# Fitting a nanobody to a NigD-like protein

One arginine on a β-strand of the target met the starting nanobody in several ways at once: it paired backbone to backbone with CDR2, lay against a phenylalanine ring, and hydrogen-bonded to CDR3. That target was a NigD-like C-terminal beta sandwich domain-containing protein from an unclassified Prevotella. All structures and binding effects described here were computed, not measured.

Target sequence: MAGIRKAIIPTLMALLSSVSCTNEGYETGDGKYSYLCTEFVDAYTSADTLVTRVVTDDDDTLGLLPNIRPSWVTRPDTVYRGLLYYNKVGNPVKAFSLAMVPVLKPAEKVEQVATDPVGLESVWASRNGRYVNIGLLLKTGVPDSVDARQWISVMRDGDYVSDQTGVYAIRLLHGQNGVPEYYTSRFFVSIPVDTLPTGHRVRLRVNTYDGEVVREIIL

Starting nanobody: DVQLVESGGGLVQPGGSLRLSCAASGRTFGIFAMGWFRQAPGKEREFVVAISNFFGGDDAVSLEGRFTISRDNAKNTVYLQINSLRPEDTAVYYCASTTNPGGLAGFRPSDYDYWGQGTLVTVSS

A model of the two together, with the target as the first chain:
Amino acid sequence: MAGIRKAIIPTLMALLSSVSCTNEGYETGDGKYSYLCTEFVDAYTSADTLVTRVVTDDDDTLGLLPNIRPSWVTRPDTVYRGLLYYNKVGNPVKAFSLAMVPVLKPAEKVEQVATDPVGLESVWASRNGRYVNIGLLLKTGVPDSVDARQWISVMRDGDYVSDQTGVYAIRLLHGQNGVPEYYTSRFFVSIPVDTLPTGHRVRLRVNTYDGEVVREIIL
Amino acid sequence: DVQLVESGGGLVQPGGSLRLSCAASGRTFGIFAMGWFRQAPGKEREFVVAISNFFGGDDAVSLEGRFTISRDNAKNTVYLQINSLRPEDTAVYYCASTTNPGGLAGFRPSDYDYWGQGTLVTVSS
Repeated sequence: MAGIRKAIIPTLMALLSSVSCTNEGYETGDGKYSYLCTEFVDAYTSADTLVTRVVTDDDDTLGLLPNIRPSWVTRPDTVYRGLLYYNKVGNPVKAFSLAMVPVLKPAEKVEQVATDPVGLESVWASRNGRYVNIGLLLKTGVPDSVDARQWISVMRDGDYVSDQTGVYAIRLLHGQNGVPEYYTSRFFVSIPVDTLPTGHRVRLRVNTYDGEVVREIIL
Repeated sequence: DVQLVESGGGLVQPGGSLRLSCAASGRTFGIFAMGWFRQAPGKEREFVVAISNFFGGDDAVSLEGRFTISRDNAKNTVYLQINSLRPEDTAVYYCASTTNPGGLAGFRPSDYDYWGQGTLVTVSS
């Protein structure tokens, strides 16, 4: 039985619309910034816990000048996944911000299985084959209790693994956990898939506000 | 629909500071990002700052440290603080927002669906 190839095509169109650069030749009021881009990267930290260089999903290495220190980056000599806002001119480049993108390795077992609904905006494979990326819309707010914490995780999906070789089945987990739904926030996560062969299928099951959906990405 | 109303523009001296406000009203619960653009005479509308609703904390993007954006989600309002004003900062400043989840809030005016009518900032020489 071949893998199921639902819902791949709309994800690719959403990815194209979610990558944003200014047109070539665009100028600011004073002419400083020519090609402002937003792009997913692997961000490398120095011994001083500064982000000093990034690797794009096209495997291009860019140095940063100046180096940056996002508040959520806490470990030296390691790599983080992020969404980089930068001026894509030369090398090194000037970065303006790096938004966090958690890398979630699917768990074989979890103590708490929760599938509170999410909005599913996009699912796509990175151009270099290292990640499946998931764009989520989460309803959130300031909770009444400091102990209320919303969480996202991913697990291996035993309900879908009985079928075929070449399918990597996973399920998104979400705990609303008492957090109010006052506004919508965007959240990206990346699933490492670099150990899977080319042509493997990643099958993602997600409970959405409109019911459960299954998306399939061919690596 | 979302309506955006800017306020706080005016005439200032070089080196001074100004705080612009943008209040959103209407169907605001789905706003994912808000930002500020400016347009000087004879120039195209250009990005200044933006702030996005990212889970785990807001993400603010500013091209220069003189420009700071902050947001009050309870009031659906963003603020642009402009410090160390220069004559080159003279422009009409536009607030923009997007409720369309199909793309990242970014540097392009086309990334934003709703616009205010603008507020004029004039920096005297």

Numbering ran sequentially along each chain, which made the arginine Arg186. Binder residues 53 to 55 followed its strand, while binder Leu104, Ala105 and Phe107 covered a patch including target Leu36, Thr38 and Tyr85.

## Round 1: N53K+G102S

Following N53K+G102S, predicted binding was essentially unaltered. Binder Lys53 lost the asparagine's hydrogen bond to target Thr184, but leaned on Tyr183 and stayed paired with Arg186. Binder Ser102, like the glycine, only grazed the target. Neither mutation was kept.

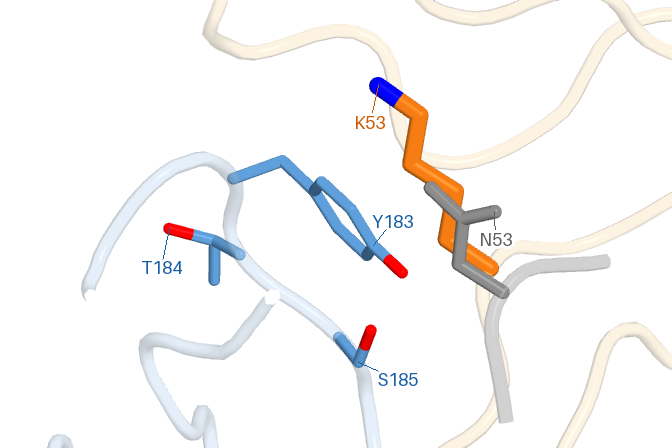
N53K beside target Tyr183, Thr184 and Ser185, with the old side chain gray, the new one orange and target residues blue. Only one of the repeated predictions is pictured each time, with dashes for its possible hydrogen bonds; the text goes by what most predictions agree on, which may be fewer bonds.

## Round 2: F54N+F55A

The F54N+F55A variant, set against the starting design, was a weaker predicted binder and was dropped. Binder Phe54 had rested on target Leu83, Ala99, Arg186 and Phe188, and binder Phe55 on target Leu138, Gln150 and Phe187. Their small replacements hardly reached the surface, and position 55 lost its backbone bond to target Arg186. Burying less nonpolar surface probably contributed.

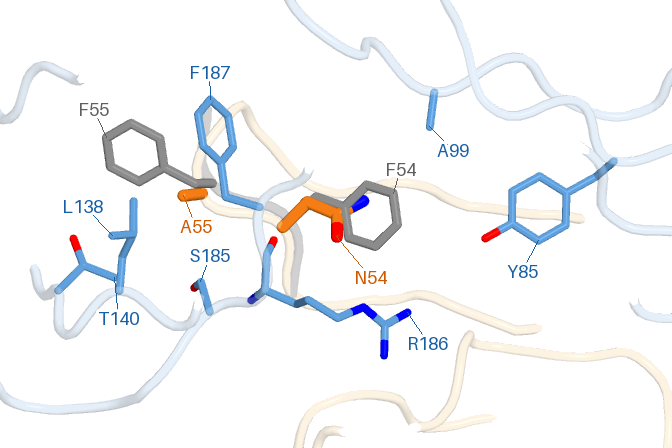
F54N+F55A near target Ala99, Leu138, Arg186 and Phe187.

## Round 3: F54N+A105M+F107L+R108V

Engineered into the starting design, F54N+A105M+F107L+R108V greatly loosened predicted binding and was rejected. Besides losing the ring at 54, the binder gave up hydrogen bonds from Ala105 to target Tyr85 and from Arg108 to target Ser20. Binder Leu107 reached only target Leu36, whereas phenylalanine had also covered Cys37 and Tyr85. The nanobody shifted too, and no single mutation could be blamed.

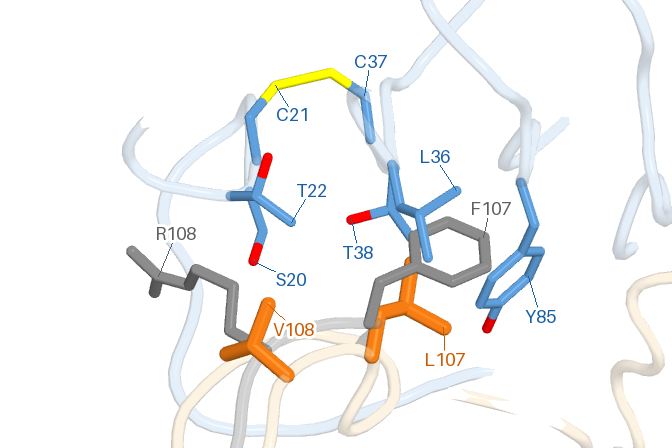
F107L+R108V near target Ser20, Thr22, Leu36 and Tyr85.

## Round 4: F54Y+D59S+P101N+G102Q

The F54Y+D59S+P101N+G102Q variant's computed affinity, compared with that of the starting design, was higher. Binder Tyr54 kept a ring against target Arg186 and Phe188 and added hydrogen bonds to the backbone of Met100 and Phe188, partners well suited to its hydroxyl. Binder Ser59 lost the aspartate's bond to target Ser97, binder Asn101 retained a backbone bond to target Arg186, and binder Gln102 reached target Met13 and Ser17. The gain could not be apportioned, and all four mutations entered the best design so far.

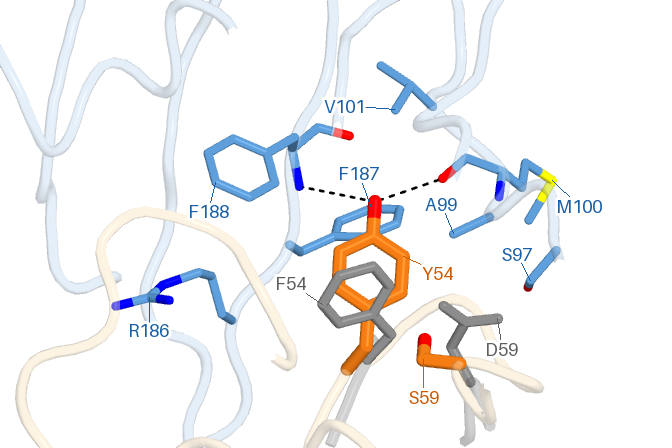
F54Y+D59S near target Ser97, Met100, Arg186 and Phe188.

## Round 5: F32D+Y54Q+A105V+F107H

Following F32D+Y54Q+A105V+F107H, predicted binding was sharply reduced, and the variant was discarded. No reliable placement emerged, so its contacts were unknown. Binder Phe32 had touched target Leu137 and Arg186, and binder Phe107 target Leu36 and Tyr85. Making both polar while removing the Tyr54 ring plausibly cost too much hydrophobic contact.

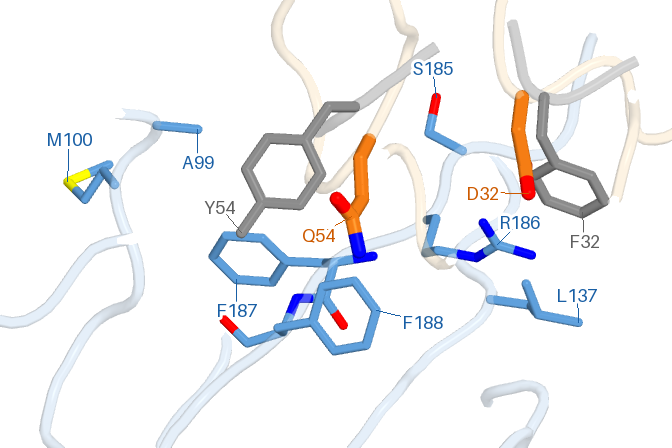
F32D+Y54Q, laid onto the earlier pose, near target Met100, Leu137 and Arg186.

## Round 6: Y54R+F55L

The Y54R+F55L variant, set against the best design so far, was a far weaker predicted binder and was dropped. Its position on the target was uncertain. Both original rings had lain against target Phe187, and a flexible, charged arginine beside a smaller leucine probably suited that largely nonpolar surface poorly.

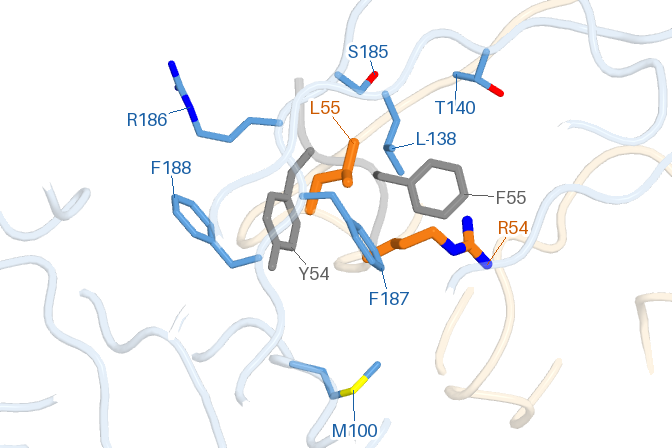
Y54R+F55L near target Met100, Leu138, Phe187 and Phe188.

## Round 7: F29S+N53D+Y54R+D58P

Engineered into the best design so far, F29S+N53D+Y54R+D58P severely loosened modelled binding and left no dependable pose. Binder Phe29 and Asp58 had been peripheral, whereas Asn53 had hydrogen-bonded to target Thr184, Ser185 and Arg186. New charges at 53 and 54 may have upset this strand pairing, or proline may have bent the loop. Nothing was carried forward.

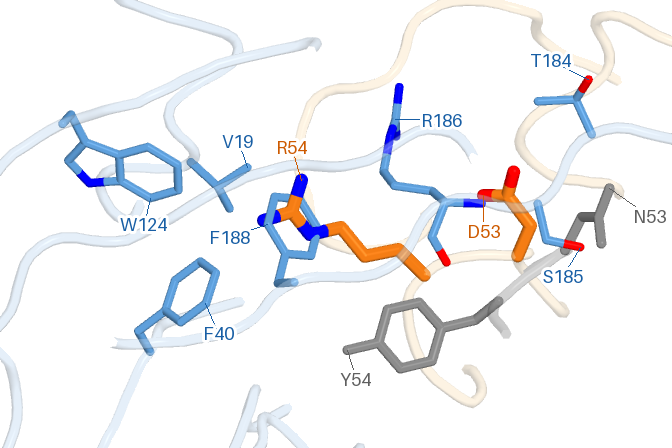
N53D+Y54R, laid onto the earlier pose, near target Thr184, Ser185, Arg186 and Phe188.

## Round 8: Y54W+G103D

The Y54W+G103D variant's predicted affinity, compared with that of the best design so far, was much lower. It could not be placed with confidence and was rejected. Tryptophan was aromatic but bulkier, and lacked tyrosine's hydroxyl. Binder Gly103 had offered its backbone to target Arg186, perhaps leaving no room for a side chain, even one of complementary charge. Either mutation could have been responsible.

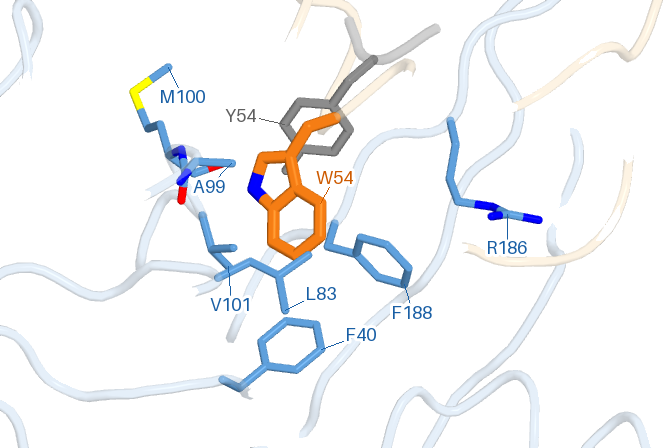
Y54W, laid onto the earlier pose, near target Leu83, Met100 and Phe188.

## Round 9: F55S+G56F

Following F55S+G56F, predicted binding was enhanced. In effect, a ring moved one position along CDR2. Where glycine had made little contact, binder Phe56 took over target Leu138, Gln150 and Phe187 and added Trp151. Binder Ser55 stayed paired with target Arg186 and gained a backbone bond to Ser185. This apparently outweighed lost hydrogen bonds from binder Asn53 and Ala105, suggesting that the patch could take its ring from either position. Both mutations were kept.

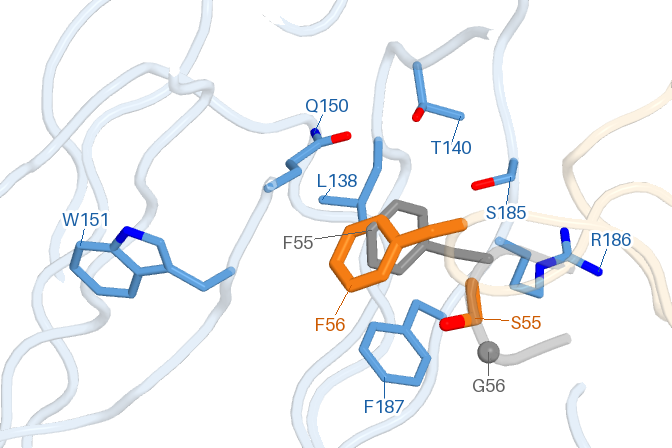
F55S+G56F near target Leu138, Gln150, Trp151 and Phe187.

## Round 10: N53K+S55V

The N53K+S55V variant, set against the best design so far, was a far weaker binder in the prediction and was discarded. Binder Lys53 again lost the bond to target Thr184, while binder Val55 kept serine's backbone bonds and also touched target Met100. These contacts did not explain so large a drop. Round 1 had tolerated N53K, albeit in another background, which cast suspicion on valine or on the combination.

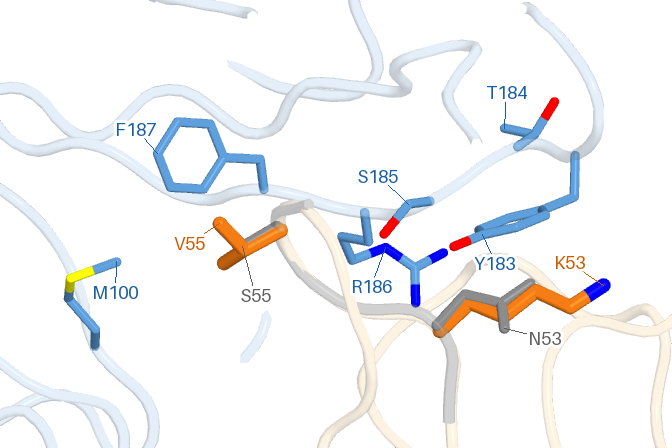
N53K+S55V near target Met100, Thr184, Ser185 and Arg186.

## Round 11: Y54W+F56Y

Engineered into the best design so far, Y54W+F56Y greatly loosened predicted binding, gave no trustworthy pose and was dropped. Preserving aromatic character was thus not enough. Binder position 54 again lost the hydroxyl that reached the target backbone, while position 56 gained one that may have sat poorly beside target Leu138 and Trp151.

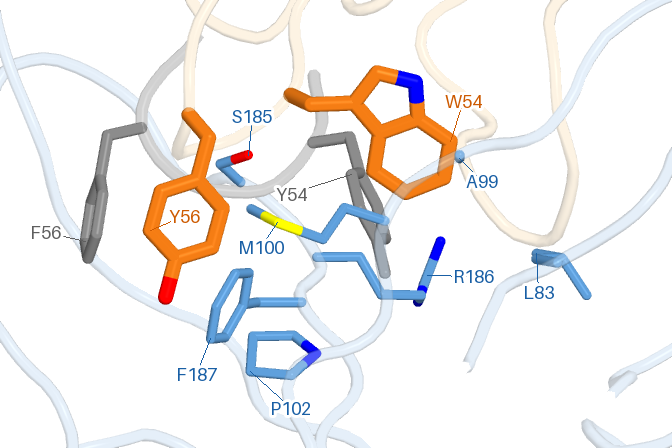
Y54W+F56Y near target Ala99, Met100, Arg186 and Phe187.

## Round 12: Y54N+F56G

The Y54N+F56G variant's expected affinity, compared with that of the best design so far, was far lower. Its binding mode was unresolved, and it was rejected. Both binder rings touching target Phe187 were gone. Asparagine was probably too short to reproduce tyrosine's hydrogen bonds, and glycine had no side chain to offer target Leu138 or Trp151.

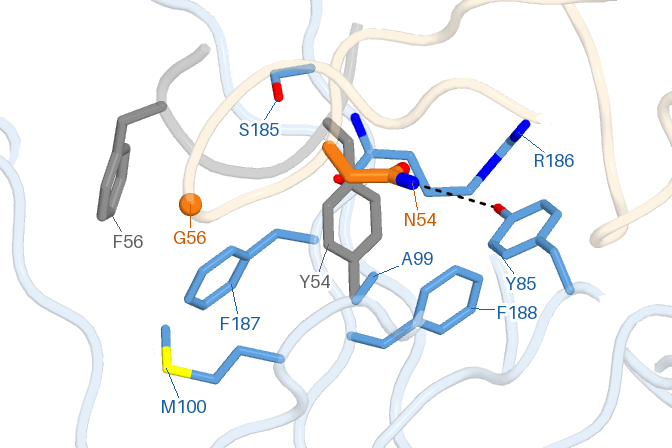
Y54N+F56G near target Met100, Arg186, Phe187 and Phe188.

## Round 13: F32L+N53G+Y54A+F107R

Following F32L+N53G+Y54A+F107R, computed binding was heavily reduced, with no convincing placement, and the variant was set aside. Three binder side chains around target Arg186 shrank or vanished. Binder Arg107 also put a charge where a ring had covered target Leu36, Cys37 and Tyr85, so both parts of the interface may have suffered.

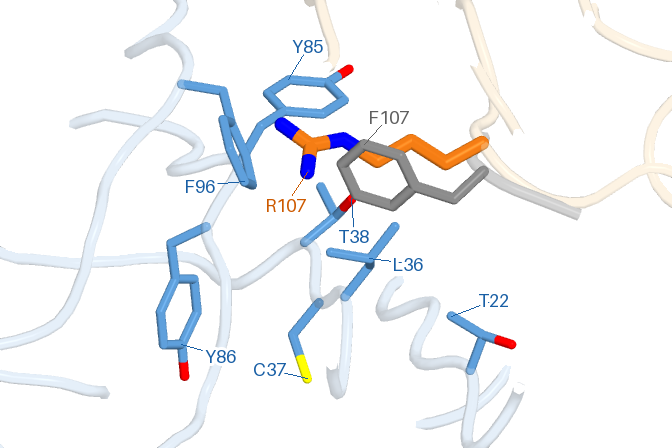
F107R, laid onto the earlier pose, near target Leu36, Cys37 and Tyr85.

## Round 14: F29L+N101W

The F29L+N101W variant, set against the best design so far, was a stronger predicted binder, and both mutations were kept. Their own contacts did not explain this. Binder Leu29 had no consistent partner, and binder Trp101 merely brushed target Arg186, giving up the asparagine's backbone bond there and its contact with Leu137. However, binder Leu104 now settled against target Ser18, Val19 and Ser20, hinting at an indirect effect on the shape of CDR3.

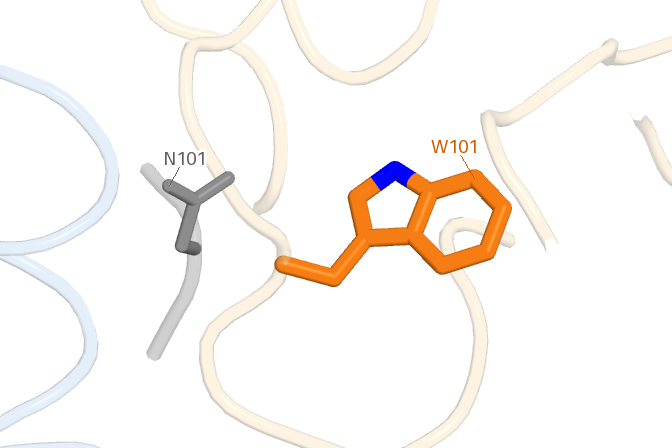
N101W, with the old binder laid onto the new pose and no target residue close enough to draw.

## Round 15: N53M+G103E

Engineered into the best design so far, N53M+G103E sharply loosened predicted binding, left the pose uncertain and was rejected. Methionine lacked the amide that had linked binder Asn53 to target Thr184. As in round 8, an acidic side chain replaced binder Gly103 and may have disturbed its backbone bond to target Arg186.

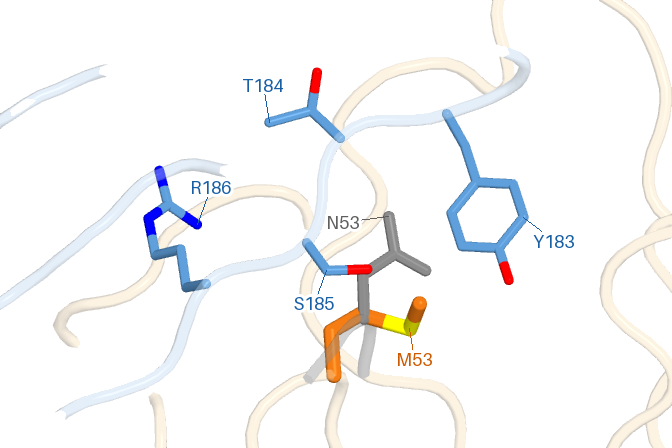
N53M near target Tyr183, Thr184, Ser185 and Arg186.

## The resulting design

The best design overall came from round 14. It carried F29L+F54Y+F55S+G56F+D59S+P101W+G102Q and was predicted to bind far better than the start, with a confidently modelled interface.

Final nanobody: DVQLVESGGGLVQPGGSLRLSCAASGRTLGIFAMGWFRQAPGKEREFVVAISNYSFGDSAVSLEGRFTISRDNAKNTVYLQINSLRPEDTAVYYCASTTNWQGLAGFRPSDYDYWGQGTLVTVSS

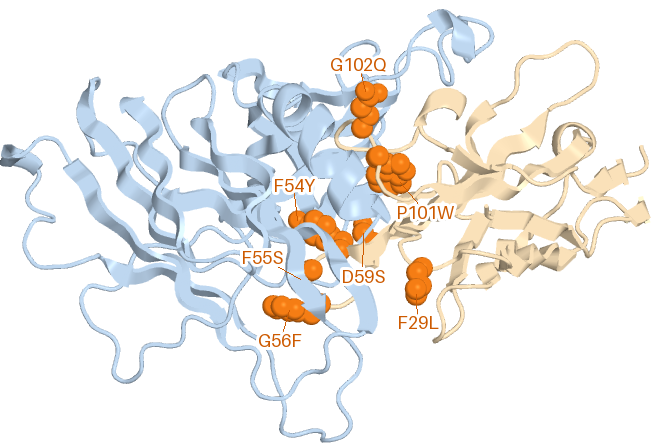
The whole final complex, with the target pale blue, the binder pale orange and side chains that differ from the start as orange spheres.

## What the target wanted from a binder

The predictions favored a CDR2 paired with target Arg186 through the backbones of binder positions 53 and 55, best filled by the compact, polar asparagine and serine. They favored tyrosine at 54, combining ring contact with a hydrogen bond to the backbone of target Met100, and phenylalanine at 56, covering target Leu138, Trp151 and Phe187.

Elsewhere, the favored binder kept Phe32 and Gly103 against target Arg186. Its hydrophobic Leu104, Ala105 and Phe107, with framework Val61 and Leu63, covered the surface around target Leu36, Thr38 and Tyr85.

The predictions disfavored small, charged or oversized residues at binder position 54, removal of a CDR2 ring without a replacement, Lys53 together with Val55, acidic residues at 103, and loss of Phe107. Because every round combined mutations, each of these preferences remained an inference.